# Varying a minibinder against SlmA

The starting design is a 94-residue minibinder that sets its second and third helices against a mostly helical surface of the nucleoid occlusion factor SlmA from Marinobacter nauticus.

Target sequence: MTNQKPSRRESILQALVELLQSDPGARITTAGLAKTVGVTEAALYRHFPSKRKMFEALIEFAEEAVFSRCQVILQEQEDVRVRLQQLSHLVLVFAERNPGLCCVLTGDALMGEDESLRKRASQFFERLETQIRQALKEGEIRQGLRPRTTAARGADFVMVFVEGRIQRFVRSSFLRLPTSDFDEAWGLVSEAVWG

Starting binder: MPESDWSEDEREVRALIEDFLARPGFIGLMRILHAAARYAERRLGRRMAKMINDAGWVYVETGDLEKARRAFERALADPEFRRALARAERRRRQ

The two are predicted to dock like this:
Amino acid sequence: MTNQKPSRRESILQALVELLQSDPGARITTAGLAKTVGVTEAALYRHFPSKRKMFEALIEFAEEAVFSRCQVILQEQEDVRVRLQQLSHLVLVFAERNPGLCCVLTGDALMGEDESLRKRASQFFERLETQIRQALKEGEIRQGLRPRTTAARGADFVMVFVEGRIQRFVRSSFLRLPTSDFDEAWGLVSEAVWG
Amino acid sequence: MPESDWSEDEREVRALIEDFLARPGFIGLMRILHAAARYAERRLGRRMAKMINDAGWVYVETGDLEKARRAFERALADPEFRRALARAERRRRQ
Repeated sequence: MTNQKPSRRESILQALVELLQSDPGARITTAGLAKTVGVTEAALYRHFPSKRKMFEALIEFAEEAVFSRCQVILQEQEDVRVRLQQLSHLVLVFAERNPGLCCVLTGDALMGEDESLRKRASQFFERLETQIRQALKEGEIRQGLRPRTTAARGADFVMVFVEGRIQRFVRSSFLRLPTSDFDEAWGLVSEAVWG
Repeated sequence: MPESDWSEDEREVRALIEDFLARPGFIGLMRILHAAARYAERRLGRRMAKMINDAGWVYVETGDLEKARRAFERALADPEFRRALARAERRRRQ
């Protein structure tokens, strides 16, 4: 019979995300996490040899969710302007639904943790930037839709918008929503990219 | 092995959706999407995986559990999905 409840590994990750959301300024300890899950610290270490591995797993889940959805958009939408709008919105709404995870992606939850984690978290945004840059190049080649500068600079500008909205969300203790006035804000970004 | 995976994956997805609806959370949603992606690796499951992904993203986009529930129910009731499941189960019994 298949066990439908989350595995111990998954329960640990869920608890971590919830703690990050509920107390964004607090340092997450393995003792506190174990208590939240209802296990010993030894049991935590059996599933994750370190907090680093727990954070890495969260980043991996975020990547799988976001980038699998990016593929759905790319398959369904051929218009490059609409693609970029939908890709940007997708990431912002994902962030809005997952406040605790945003603390990891921005690096705010990674202070005092292994230095490699900050690089790992930045790879999420580097991957998104690559998707956006490729979409801009495709629009230029296939649709004659040239950015005002270059695909690389256009993608950088879009990432400043996306990352800035997520950063403000985290810094405001989740009060400044990433998707606030998105259609109007995107209009400004789109004008900057294409004119 | 493929036939067994398909049967287990379908039961797993249904159970995961019920668990998620009872206790919404990031990891619960990811479990659903991972299970659906395994269906997509098999030709019979690509459409189903997309419909489940779309339904999960209704929750991500709206935060509305009732809308997500209806979207999951529609995906699981889709005739093409039901036919694919029936074909997979017949192969498994051979």

Every structure and binding effect described here is computed, not measured.

Binder Phe26, Ile27 and Met30 gather around target Phe61, while binder Trp57 lies against target Arg69, Leu90 and Phe94. Salt bridges join binder Arg31, Lys50 and Asp54 to target Glu10, Glu76 and Arg69, respectively. Each trial mutates the best design so far, the incumbent, and is judged against it.

## Trial 1: Lys50 to Asn

Once Lys50 to Asn is in the sequence, predicted affinity is essentially unchanged. This third-helix position trades its salt bridge with target Glu76 for a hydrogen bond to Gln75 and contact with Val72, apparently an even exchange. The starting design remains the incumbent.

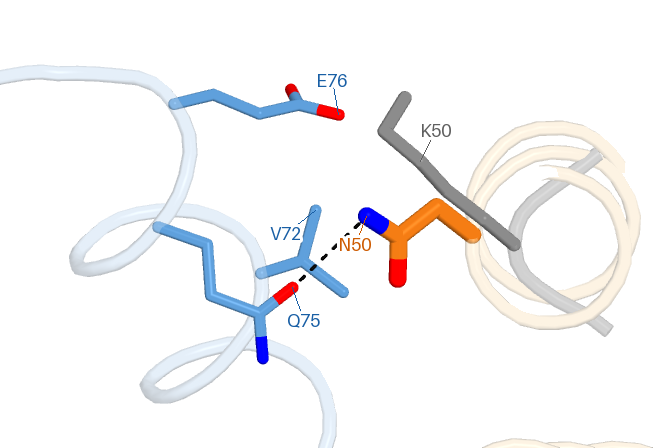
Lys50 to Asn near target Val72, Gln75 and Glu76, with the old side chain gray, the new one orange and target residues blue. In every panel, a dashed line is a polar contact in that particular model; the discussion ignores those that don't recur across predictions.

## Trial 2: Arg31 to Glu, His34 to Tyr, Trp57 to Asp

With Arg31 to Glu, His34 to Tyr and Trp57 to Asp, the modelled hold is far looser. No reliable binding arrangement emerges. Plausibly, Glu31 repels target Glu10 and Asp57 suits the hydrophobic patch poorly, but the three effects cannot be separated. None is kept.

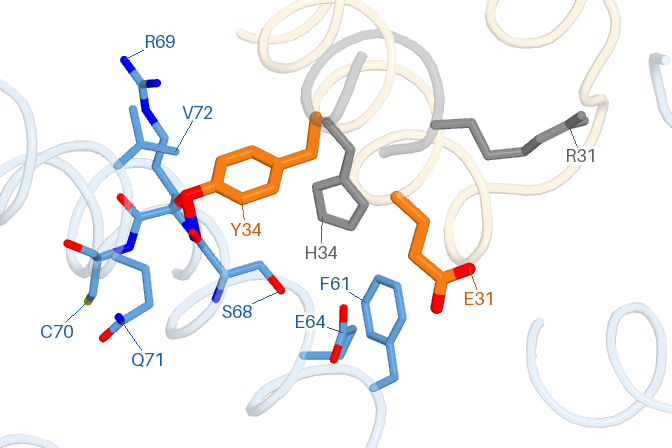
His34 to Tyr and Arg31 to Glu, the old binder overlaid on the new pose, with target Phe61, Glu64 and Arg69.

## Trial 3: Asp19 to Glu, Asn53 to Asp

Asp19 to Glu with Asn53 to Asp appears inconsequential for predicted binding. Glu19 reaches target Asn3, and Asp53 turns a hydrogen bond with target Arg69 into a salt bridge. Binder Phe26 meanwhile loses target Phe61 and Leu101, perhaps offsetting any gain. The incumbent stands.

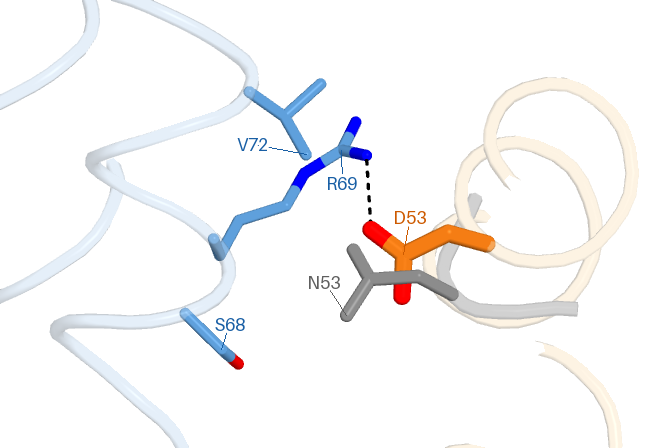
Asn53 to Asp beside target Ser68, Arg69 and Val72.

## Trial 4: His34 to Leu, Lys50 to Asn

Once His34 to Leu and Lys50 to Asn are in place, expected affinity is lower. Leu34 still meets target Phe61 and Glu64 but cannot hydrogen-bond to the glutamate. Asn50 makes the same contacts as in trial 1, where it is neutral, so suspicion falls on the leucine. Both are dropped.

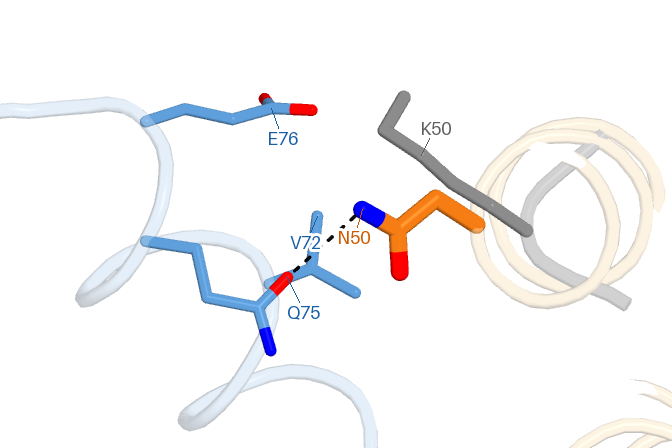
Lys50 to Asn beside target Val72, Gln75 and Glu76.

## Trial 5: Ala49 to Gln

The change is Ala49 to Gln, and the computed hold is looser. Alanine has no stable partner, and glutamine only grazes target Ser68 and Val72. The cost may be indirect: binder Phe26 loses target Phe61, and binder His34 its hydrogen bond to Glu64. Alanine stays.

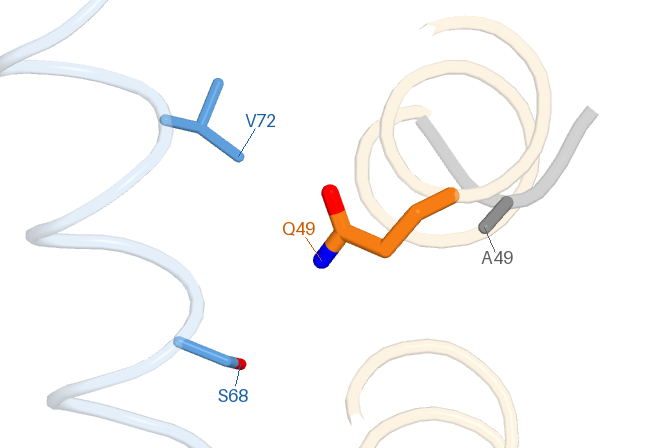
Ala49 to Gln near target Ser68 and Val72.

## Trial 6: Gly25 to Leu, Asp54 to Ser

Gly25 to Leu with Asp54 to Ser appears strongly detrimental to predicted binding. Leu25, in the loop before the second helix, reaches target Pro6, Ser11 and Gln14, while Ser54 reduces the salt bridge with target Arg69 to a hydrogen bond. The binder shifts, and its Phe26 leaves target Phe94 and Leu101. These losses may outweigh the new packing, and the pair is set aside.

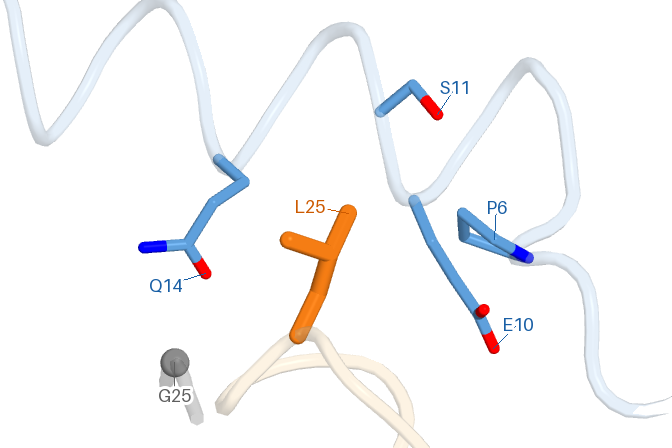
Gly25 to Leu among target Pro6, Glu10, Ser11 and Gln14.

## Trial 7: Ile27 to Thr, His34 to Asn

Once Ile27 to Thr and His34 to Asn are introduced, predicted affinity is about the same. Thr27 gives up target Phe61 but adds a hydrogen bond to Gln14, possibly compensating for Asn34, which scarcely reaches target Glu64. The incumbent is unchanged.

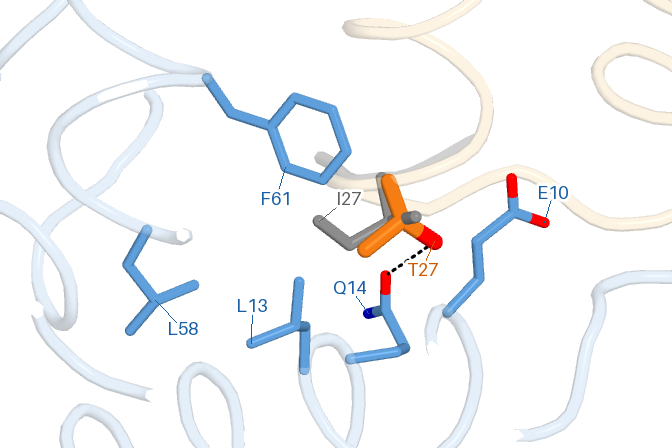
Ile27 to Thr among target Glu10, Leu13, Gln14 and Phe61.

## Trial 8: Arg23 to Met, Gly25 to Leu, Asp54 to Ser

With Arg23 to Met, Gly25 to Leu and Asp54 to Ser, the modelled hold is tighter. Where Arg23 only brushes target Pro6, Met23 lies along Gln4, Lys5 and Pro6. The binder shifts, and Leu25 and Ser54 repeat their trial 6 contacts.

Only Met23 separates this variant from that one, so it accounts for the reversal in this background. Its flexible, nonpolar side chain probably suits the proline and neighbouring lysine better than a positive charge does. All three mutations enter the new incumbent.

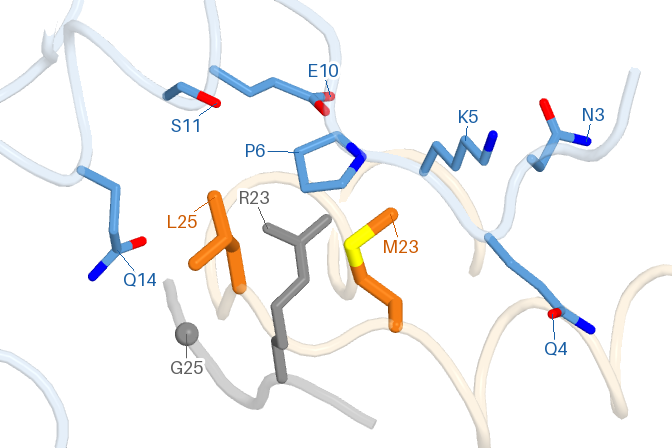
Gly25 to Leu and Arg23 to Met beside target Gln4, Lys5, Pro6 and Gln14.

## Trial 9: Gly28 to Ala, Ala49 to Lys, Lys50 to Asn

Together, Gly28 to Ala, Ala49 to Lys and Lys50 to Asn appear severely detrimental to computed binding. In the incumbent, Lys50 touches target Val72 and hydrogen-bonds to Gln75, while the other two hardly engage. The variant cannot be placed reliably, so contacts offer no explanation. It is discarded.

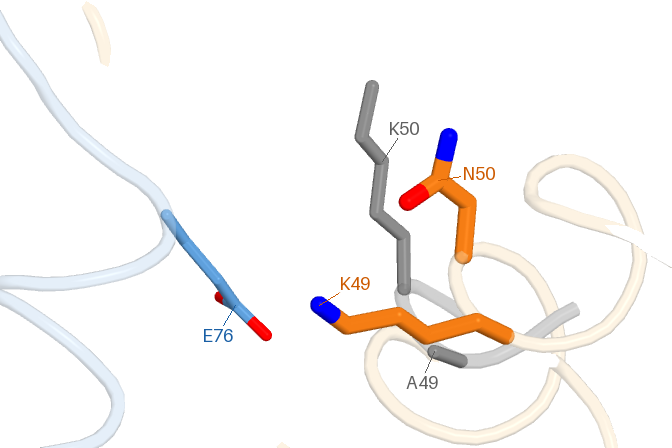
Lys50 to Asn and Ala49 to Lys, the old binder overlaid on the new pose, with target Glu76.

## Trial 10: Gly28 to Ala

Once Gly28 to Ala alone is in the sequence, predicted affinity is slightly higher. Glycine merely skims target Glu10, whereas alanine rests against Pro6, a contact binder Pro24 gives up. The methyl group may fill a small gap and steady the second helix. Ala28 is carried forward.

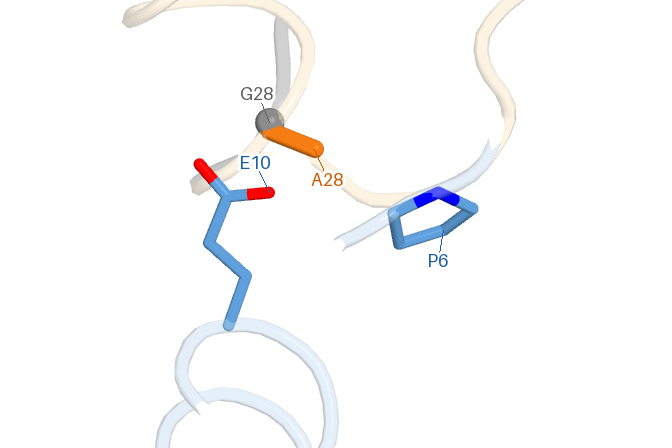
Gly28 to Ala near target Pro6 and Glu10.

## Trial 11: Glu12 to Ile, Lys50 to Asn

The changes are Glu12 to Ile and Lys50 to Asn, and the expected hold is tighter. Unlike in trial 1, Lys50 has no salt bridge to lose and simply leans on target Val72 and Gln75. Asn50 keeps Val72 and hydrogen-bonds to both Gln75 and Glu76. That may explain the gain, though Ile12 could contribute even without a stable target contact. Both join the incumbent.

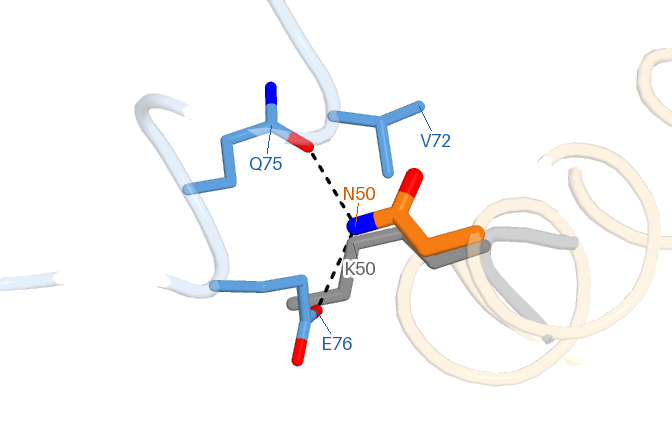
Lys50 to Asn with target Val72, Gln75 and Glu76.

## Trial 12: Met23 to Leu, His34 to Val

Met23 to Leu with His34 to Val appears detrimental to predicted binding. Leu23 keeps methionine's partners, but Val34 forfeits hydrogen bonds to target Glu64 and Ser68, and binder Arg31 and Arg38 lose their salt bridges. Valine, nonpolar and a poor helix former, is the likelier cause, though it is not tested alone. Neither is kept.

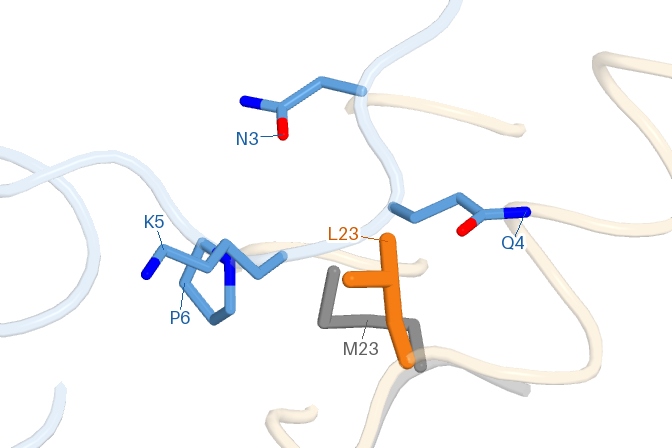
Met23 to Leu along target Asn3, Gln4, Lys5 and Pro6.

## Trial 13: Leu29 to Gln

Once Leu29 to Gln is in place, computed affinity is effectively unchanged. Neither side chain consistently meets the target, which probably explains the tolerance. The incumbent keeps leucine.

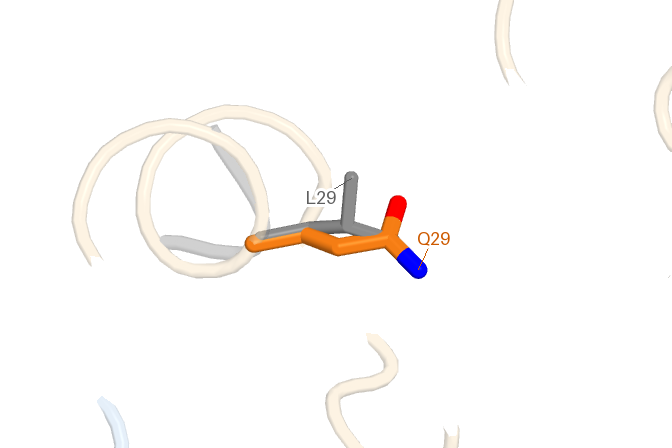
Leu29 to Gln, with no target residue close enough to draw.

## Trial 14: Ala49 to Lys

With Ala49 to Lys, the modelled hold is neither tighter nor looser. Lysine only brushes target Gln71, Val72 and Gln75, and contacts gained and lost elsewhere seem to balance. Alanine is retained.

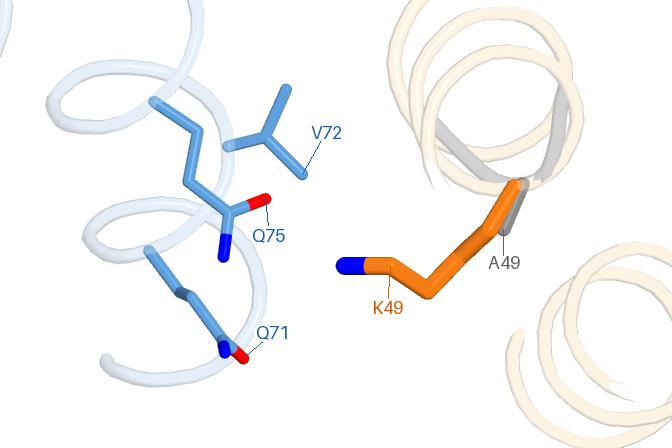
Ala49 to Lys near target Gln71, Val72 and Gln75.

## Trial 15: Arg46 to Leu

Arg46 to Leu appears inconsequential for predicted binding. Both side chains rest against target Gln75, suggesting that this contact needs no charge. The incumbent stands.

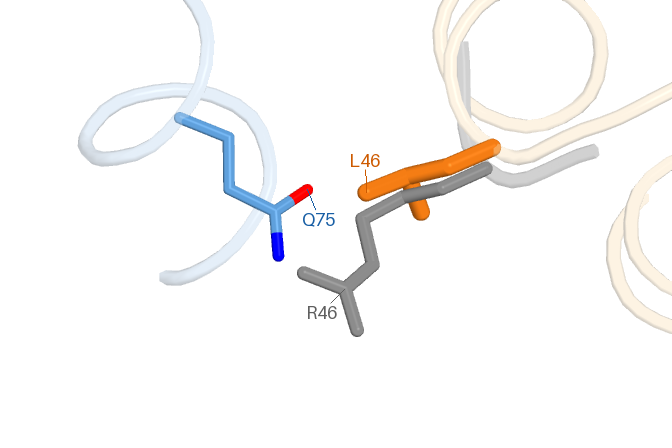
Arg46 to Leu beside target Gln75.

## Trial 16: Ile32 to Asn, His34 to Asn

Once Ile32 to Asn and His34 to Asn are in the sequence, expected affinity is lower. Asn32 gains a hydrogen bond to the backbone of target Asn3. Asn34 still bonds to target Glu64 but loses Ser68 and Ala65, and binder Arg38 loses its salt bridge. Since trial 7 tolerates Asn34, the cost may depend on the shifted pose or come from replacing Ile32. Both are dropped.

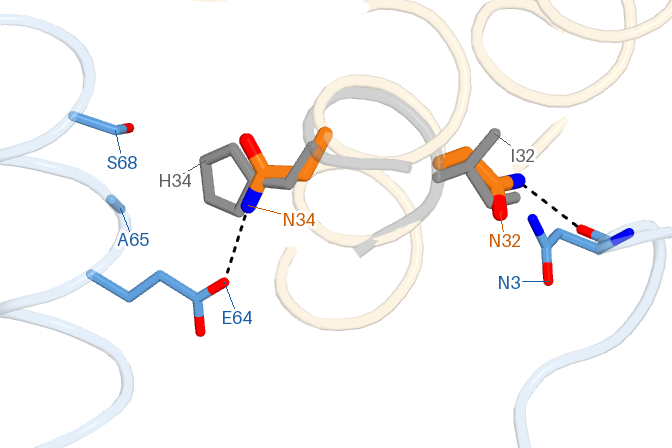
His34 to Asn and Ile32 to Asn with target Asn3, Glu64, Ala65 and Ser68.

## What SlmA wants from a binder

The best design is the incumbent from trial 11, predicted to bind far better than the start. It carries Glu12 to Ile, Arg23 to Met, Gly25 to Leu, Gly28 to Ala, Lys50 to Asn and Asp54 to Ser.

Final binder: MPESDWSEDERIVRALIEDFLAMPLFIALMRILHAAARYAERRLGRRMANMINSAGWVYVETGDLEKARRAFERALADPEFRRALARAERRRRQ

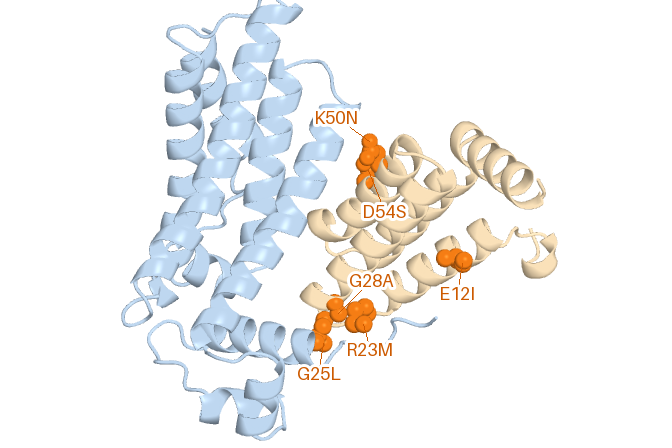
The final complex, with the target pale blue, the binder pale orange and side chains that differ from the start as orange spheres.

The predictions favor a hydrophobic centre, with binder Phe26, Ile27 and Met30 around target Phe61 and binder Trp57 against Leu90 and Phe94. Around target Pro6, they favor nonpolar binder side chains: Met23 alongside Leu25, and a small alanine at 28.

At the polar edge, they favor binder Arg31 opposite target Glu10, His34 bonding to target Glu64 and Ser68, and hydrogen-bonding residues at 53 and 54 facing target Arg69. Binder Asn50 suits target Gln75 and Glu76 in the final pose, though it brings nothing to the starting design.

The predictions discourage glutamine at binder position 49 and variants carrying aliphatic residues at 34 or acids at 31 and 57. Combinations matter too: Leu25 with Ser54 fares badly without Met23, as do Ala28, Lys49 and Asn50 in trial 9, although the same trio is tolerated once Ile12 is present.